The target, a surface antigen: MTNPNLTNTNNQTSRVNIDPNDHWRSSYATRPYYQEASLDTPDLDYDRDFSKAYELGSRARAEHDRNTQFEDVEGNLKESWEELKAESRLKWEQAKQAIKDAWDRI

The starting binder, a nanobody: QVQLQESGGGLVQAGGSLRLSCAASGRTSTIRKVAWFRQTPGKEREFVAAIILRYGITLYADSVKGRLTISRGNAKNTVSLQMNVLKPDDTAVYYCAAKTRESGDRYAYWGQGTQVTVSS

The two are predicted to dock like this:
Amino acid sequence: MTNPNLTNTNNQTSRVNIDPNDHWRSSYATRPYYQEASLDTPDLDYDRDFSKAYELGSRARAEHDRNTQFEDVEGNLKESWEELKAESRLKWEQAKQAIKDAWDRI
Amino acid sequence: QVQLQESGGGLVQAGGSLRLSCAASGRTSTIRKVAWFRQTPGKEREFVAAIILRYGITLYADSVKGRLTISRGNAKNTVSLQMNVLKPDDTAVYYCAAKTRESGDRYAYWGQGTQVTVSS
């Protein structure tokens, strides 16, 4: 039997594949911080502005045990956001809420 | 104080795959972000992909999304670039580069590069 040749499995064969975009792409516009951010930026886009915030929150949750509070890692998340935000137009306080949403969901 | 070494380059037919590796040595605990860049003769270096090592978040240039995947490697202090469905336009020298806590916003450390050649 041939090996899978082009799958996107990570380096570890048993790792959970985490893709928060399946959930948040359909629901992000329902969140209070979306409305608030829309006042600053009328043409918000999921892929440009939000997707990396949700990915960051989900991955951070997965790396910490259930006893770790969001406030314990908020500084680390802010530093990571500054490296990752690229084209996002969210201010930190707006991005933080999206990050926390994803952190809380897992 | 950080050294980077690329490996895995070579010649491959269009549609094929290669896996590049970037091995870091020295003060590796200070590394915050690793990126791949590529350069063809006569052009500026082009960003390809990056991984932010805290939490493993990845970034990609639009030209490579869906075909190239950056990840932490299996070996300690390595980062990999899996390159699938390669096109002749992907032919370039590929460099890995690193930002550390001390380097601020710049990529202070660079490997020597590895050649990837995609034949049509």
């Amino acid at each position: 039997m041939t090996n899978p040749n082009l799958t996107n499995t990570n380096n570890q064969t048993s790792r959970v594949n985490i893709d928060p975009n399946d959930h948040w792409r359909s629901s992000y516009a329902t969140r209070p911080y979306y409305q608030e951010a829309s006042l600053d930026t009328p043409d918000l886009d999921y892929d440009r502005d939000f997707s990396k915030a949700y990915e960051l929150g989900s991955r951070a949750r997965a790396e910490h045990d259930r006893n770790t509070q969001f406030e314990d890692v908020e500084g680390n998340l802010k530093e990571s956001w500054e490296e990752l935000k690229a084209e996002s137009r969210l201010k930190w306080e707006q991005a933080k809420q999206a990050i926390k949403d994803a952190w809380d969901r897992i | 104080q950080v050294q980077l070494q690329e490996s895995g380059g070579g010649l491959v037919q269009a549609g094929g795959s290669l896996r590049l590796s970037c091995a870091a040595s020295g003060r590796t605990s200070t590394i915050r972000k690793v990126a791949w860049f590529r350069q063809t003769p006569g052009k500026e270096r082009e960003f390809v992909a990056a991984i932010i090592l805290r939490y493993g978040i990845t970034l990609y240039a639009d030209s490579v999304k869906g075909r190239l995947t950056i990840s932490r490697g299996n070996a300690k202090n390595t980062v990999s670039l899996q390159m699938n469905v390669l096109k002749p336009d992907d032919t370039a020298v590929y460099y890995c580069a690193a930002k550390t806590r001390e380097s601020g916003d710049r990529y202070a450390y660079w490997g020597q590069g590895t050649q990837v050649t995609v034949s049509s």

The site is largely helical, running from target K52 to H64 and from V73 to L84, with L56, A60, L77 and L84 providing hydrophobic surface among charged neighbours. The binder meets it mainly through CDR2, while basic residues from CDR1 and CDR3 pair with target E83. Numbering is sequential along each chain and follows no antibody scheme. Every structure and binding outcome here is computed, and none is measured. Each variant is compared with the incumbent, the best design so far.

## Variant 1: position 29

If S to F at position 29 is engineered into the binder, the target is predicted to find it an essentially unchanged partner. The binder settles a little differently, but neither side chain at this CDR1 position makes lasting contact with the target. The starting design remains the incumbent.

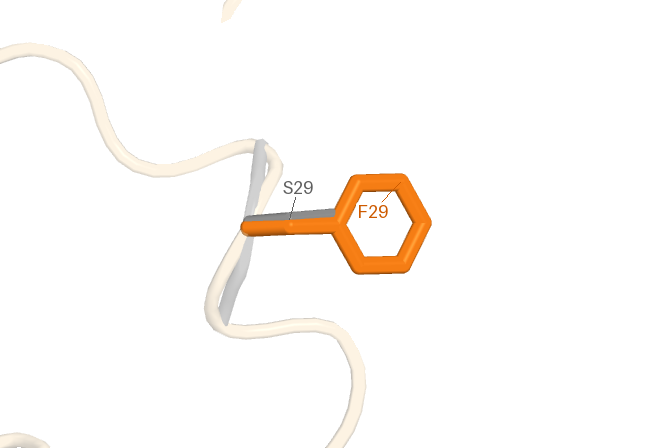
S to F at position 29, with the old binder overlaid on the new pose; close-ups show old side chains gray, new ones orange and target residues blue, though none is near enough here. Only one of the repeated predictions is pictured each time, with dashes for its possible hydrogen bonds; only those that persist from model to model count as bonds in the text.

## Variant 2: position 52

The replacement under evaluation is I to D at position 52, and the result is a far looser predicted binder. In CDR2, I52 rests against target E83 and L84; with aspartate, the model cannot place the binder reliably. A carboxylate plausibly suits neither the leucine nor the neighbouring acid. The incumbent stands.

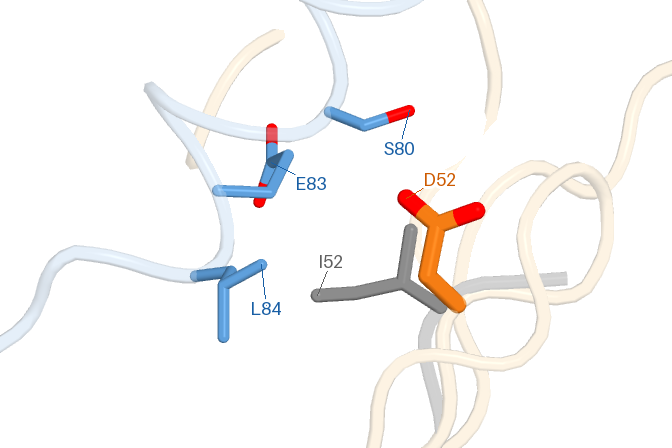
I to D at position 52, overlaid on the earlier pose, with target S80, E83 and L84.

## Variant 3: position 32

By the model's reckoning, R to I at position 32 gives a stronger binder, which becomes the incumbent. This CDR1 residue loses its salt bridge to target E83 but still lies against it, and binder R101 gains a bridge to target E79. Since binder K33 and K99 already pair with E83, a further positive charge may add less than a compact hydrophobic side chain.

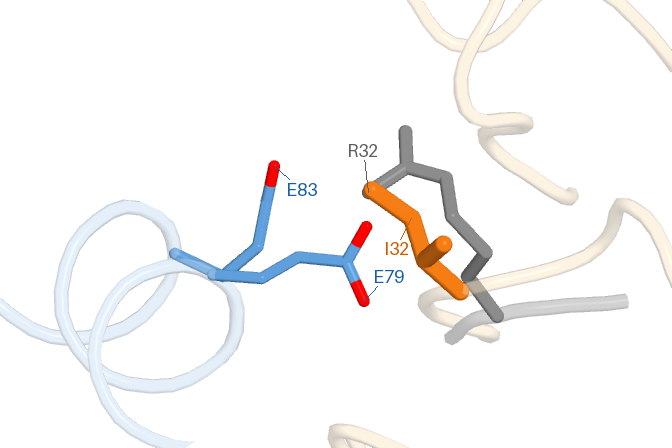
R to I at position 32, with target E79 and E83.

## Variant 4: position 58

Predicted affinity is retained with T to D at position 58. This CDR2 residue keeps its backbone hydrogen bond to target K52. The aspartate forms a salt bridge with target R59 but also approaches the like charge of E55, and the two effects may cancel. Threonine stays.

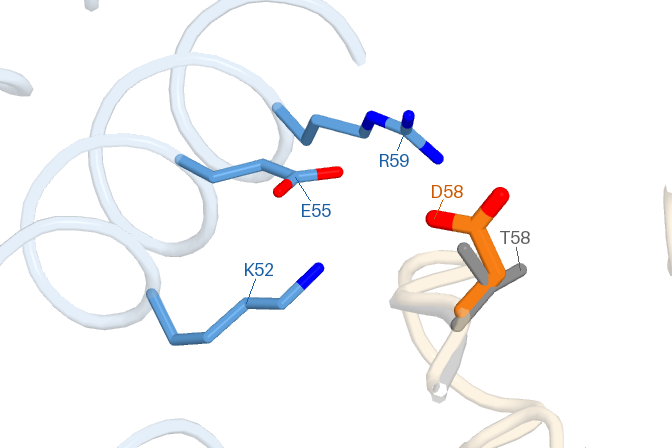
T to D at position 58, with target K52, E55 and R59.

## Variant 5: position 52

If I to P at position 52 were made, binding would probably be severely compromised. The incumbent's isoleucine lies against target S80, E83 and L84, whereas the proline variant finds no dependable placement. Proline has less reach and constrains the backbone, either of which could disturb CDR2. Isoleucine stays.

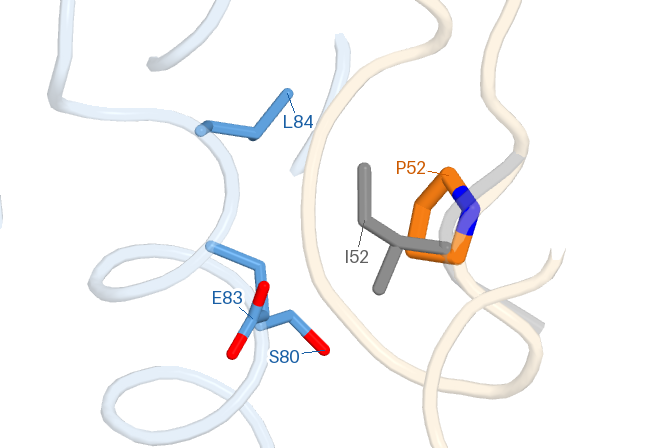
I to P at position 52, overlaid on the earlier pose, with target S80, E83 and L84.

## Variant 6: position 55

With Y to W at position 55, the target is expected to find the binder a much looser partner. In CDR2, Y55 nestles among target L56, A60, E63, H64, N76 and L77, and hydrogen-bonds to H64. Tryptophan makes new hydrogen bonds with target R59 and S80 but loses H64 and N76. The binder moves, separating its I52 from target S80 and bringing its D105 near the like-charged target E83. The larger ring apparently fits only at a cost to its surroundings, and tyrosine is kept.

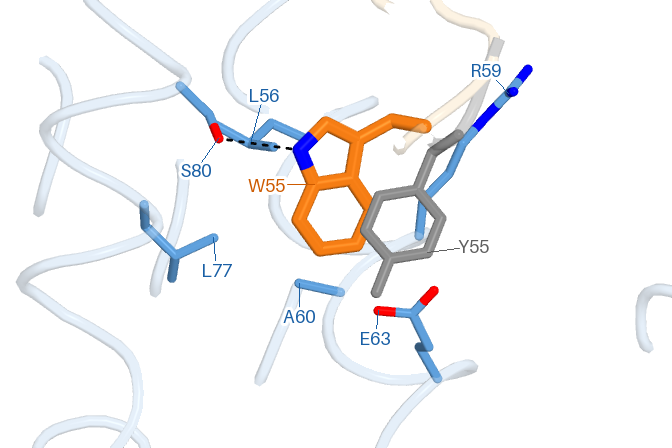
Y to W at position 55, with the old binder overlaid on the new pose, and target L56, R59, A60, E63, L77 and S80.

## Variant 7: position 55

Next is Y to R at position 55, and the resulting binder is computed to be far looser than the incumbent. No reliable arrangement emerges to replace the tyrosine's contacts. A flexible, charged side chain is probably a poor substitute for a ring beside target L56 and L77. The incumbent stands.

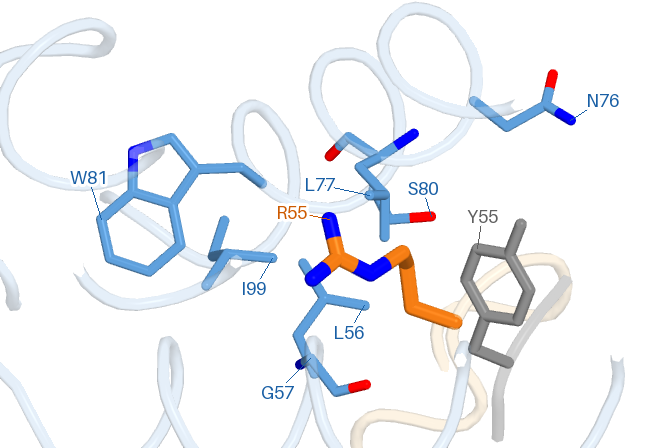
Y to R at position 55, overlaid on the earlier pose, with target L56, G57, N76, L77, S80, W81 and I99.

## Variant 8: position 57

The model rates the variant with I to M at position 57 a stronger binder, and it becomes the incumbent, retaining I32. Methionine preserves this CDR2 residue's contacts with target E55, L56, R59 and L84 and also reaches K52. As the binder adjusts, its L59 also comes against target K52. The longer, unbranched side chain may conform better to the leucines and the aliphatic stems of the charged residues.

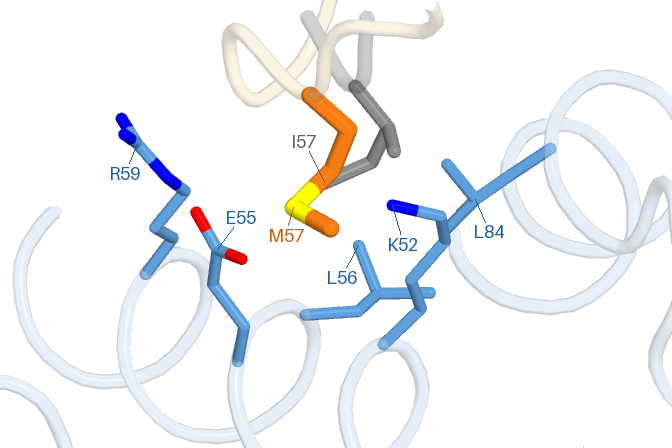
I to M at position 57, with target K52, E55, L56, R59 and L84.

## Variant 9: position 29

For S to F at position 29, now on the new incumbent, predicted affinity is about the same. Like serine, the ring has no persistent partner on the target, and it is not adopted.

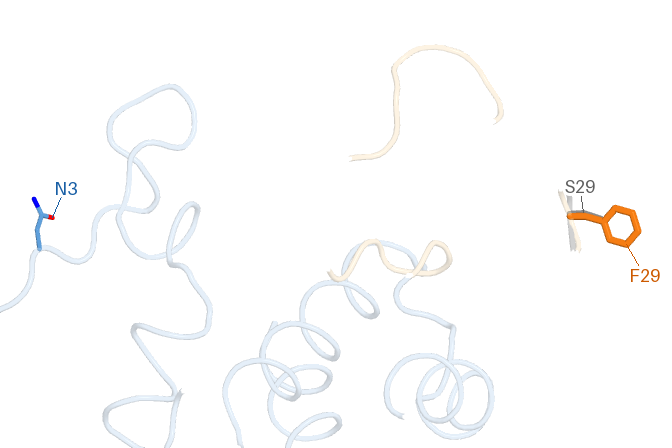
S to F at position 29, with target N3.

## Variant 10: position 55

Were Y to A at position 55 made, binding would probably be greatly weakened. The model no longer settles on a trustworthy complex. A methyl group can neither span the surface from target L56 to L77 nor hydrogen-bond to H64, which likely explains the loss. Tyrosine stays.

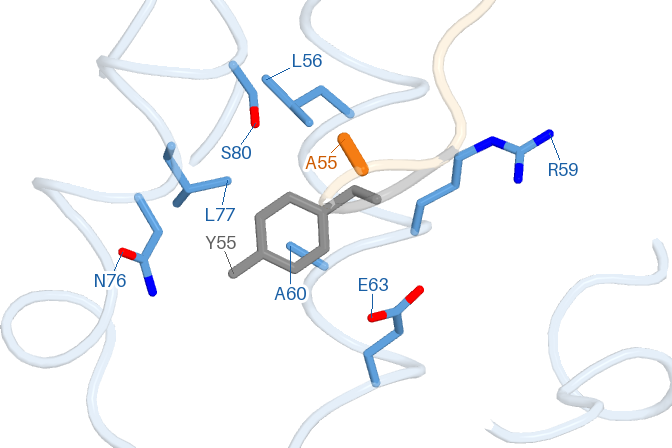
Y to A at position 55, overlaid on the earlier pose, with target L56, R59, A60, E63, N76, L77 and S80.

## Variant 11: position 101

If R to G at position 101 is introduced, the target should, by prediction, find an equally good partner. Glycine gives up the CDR3 salt bridge to target E79 and makes no lasting contact. That bridge therefore seems dispensable, and is a doubtful explanation for the earlier gain with I32. The incumbent keeps arginine.

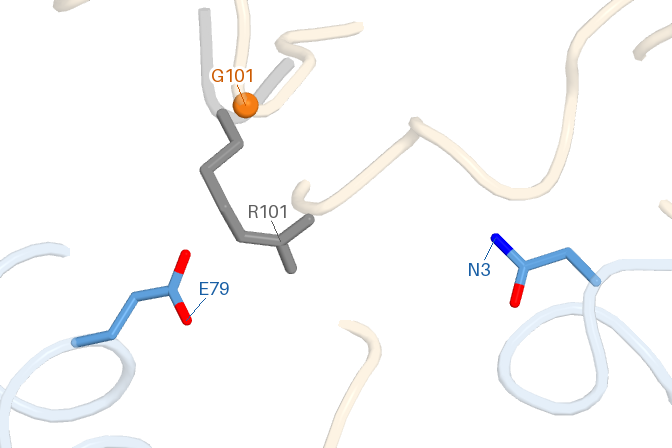
R to G at position 101, with target N3 and E79.

## Variant 12: position 56

Here the replacement is G to A at position 56, and the modelled binder is about as tight as the incumbent. Both residues only graze target R59, so CDR2 seems to accommodate the methyl group without profiting from it. Glycine stays.

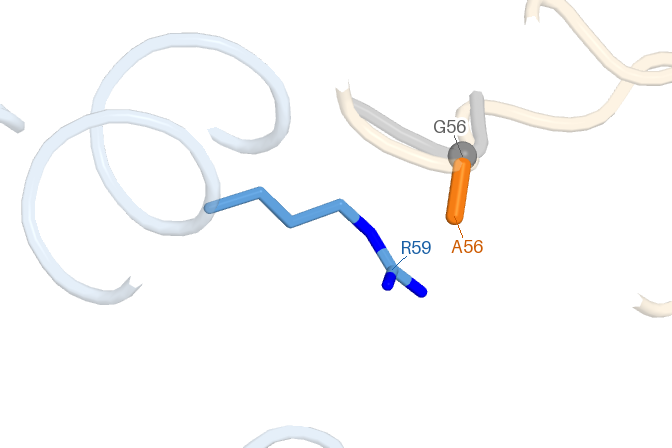
G to A at position 56, with target R59.

## Variant 13: position 52

By the model's estimate, I to Y at position 52 makes a much weaker binder. Tyrosine still meets target E83 and L84, and hydrogen-bonds to the E83 backbone, but loses S80. In the altered complex, binder K33 loses its packing and backbone hydrogen bond with E83, and binder Y55 leaves target N76. The ring's bulk probably displaces these neighbours. The incumbent stands.

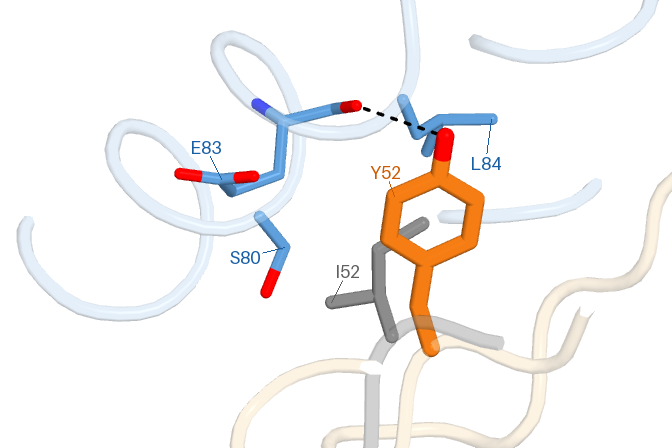
I to Y at position 52, with target S80, E83 and L84.

## Variant 14: position 53

Computed affinity holds level with L to F at position 53. Although it lies in CDR2, neither side chain consistently engages the target. The binder repositions and its R54 gains a backbone hydrogen bond to target S80, with no evident benefit. Leucine stays.

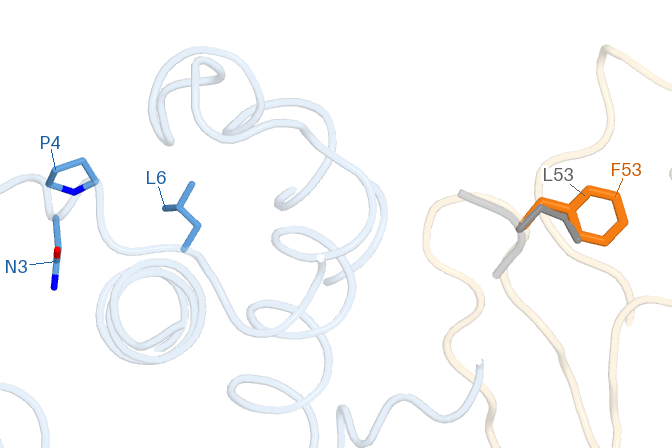
L to F at position 53, with target N3, P4 and L6.

## Variant 15: position 101

If R to K at position 101 were made, binding would probably be unaffected. The binder shifts, and lysine merely brushes target E79 where arginine forms a salt bridge. As with glycine, losing the bridge costs little, perhaps because binder R54 also pairs with E79. The incumbent stands.

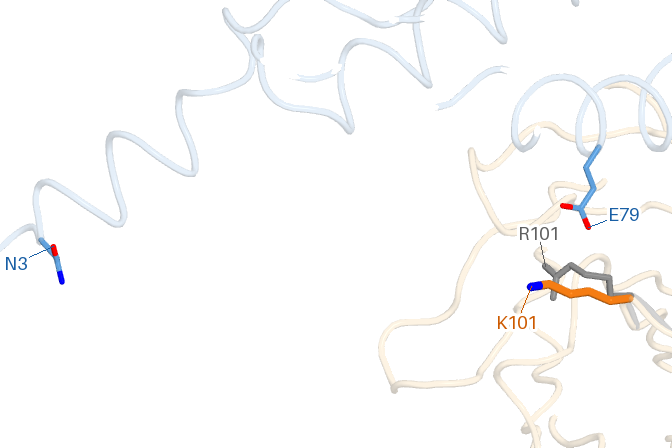
R to K at position 101, with target N3 and E79.

## Variant 16: position 29

With S to Q at position 29, the target is expected to find the binder an unchanged partner. Glutamine, like serine and phenylalanine, forms no sustained contact, and it is not carried forward.

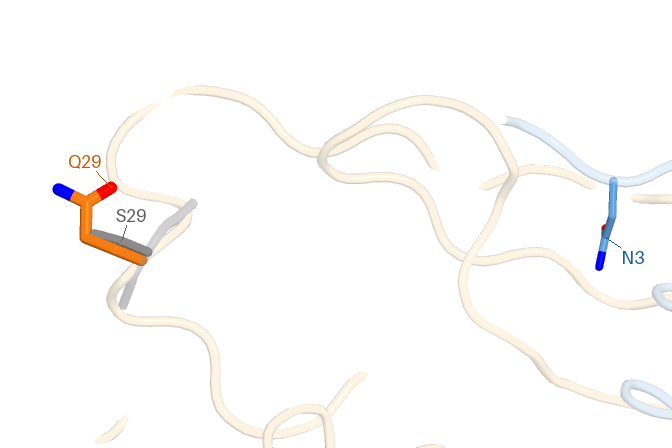
S to Q at position 29, with target N3.

## The resulting design

The best design overall carries R to I at position 32 and I to M at position 57. Its interface is modelled with confidence, and its predicted binding is far better than at the start.

Its sequence: QVQLQESGGGLVQAGGSLRLSCAASGRTSTIIKVAWFRQTPGKEREFVAAIILRYGMTLYADSVKGRLTISRGNAKNTVSLQMNVLKPDDTAVYYCAAKTRESGDRYAYWGQGTQVTVSS

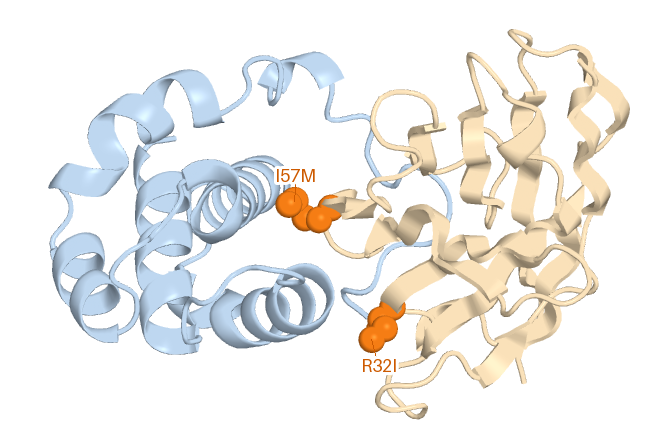
The final complex, with the target pale blue, the binder pale orange and the side chains that differ from the start as orange spheres.

The predictions favor an interface carried by closely fitting CDR2 side chains. Binder position 55 needs tyrosine, among the residues tried, to cover target L56, A60 and L77 and hydrogen-bond to H64. Position 52 needs a medium-sized aliphatic residue, isoleucine, against target S80, E83 and L84. Flexible methionine is preferred at 57, beside binder L59, and hydrophobic isoleucine at 32. Binder K33 and K99 pair with target E83, and binder R54 with E79, though their contributions are untested.

Positions 29, 53, 56, 58 and 101 tolerate the replacements tried without predicted gain. The changes to avoid are acid, proline or a bulky ring at 52, and a larger ring, a positive charge or truncation at 55. On this surface, the predictions reward fit more consistently than added salt bridges or hydrogen bonds.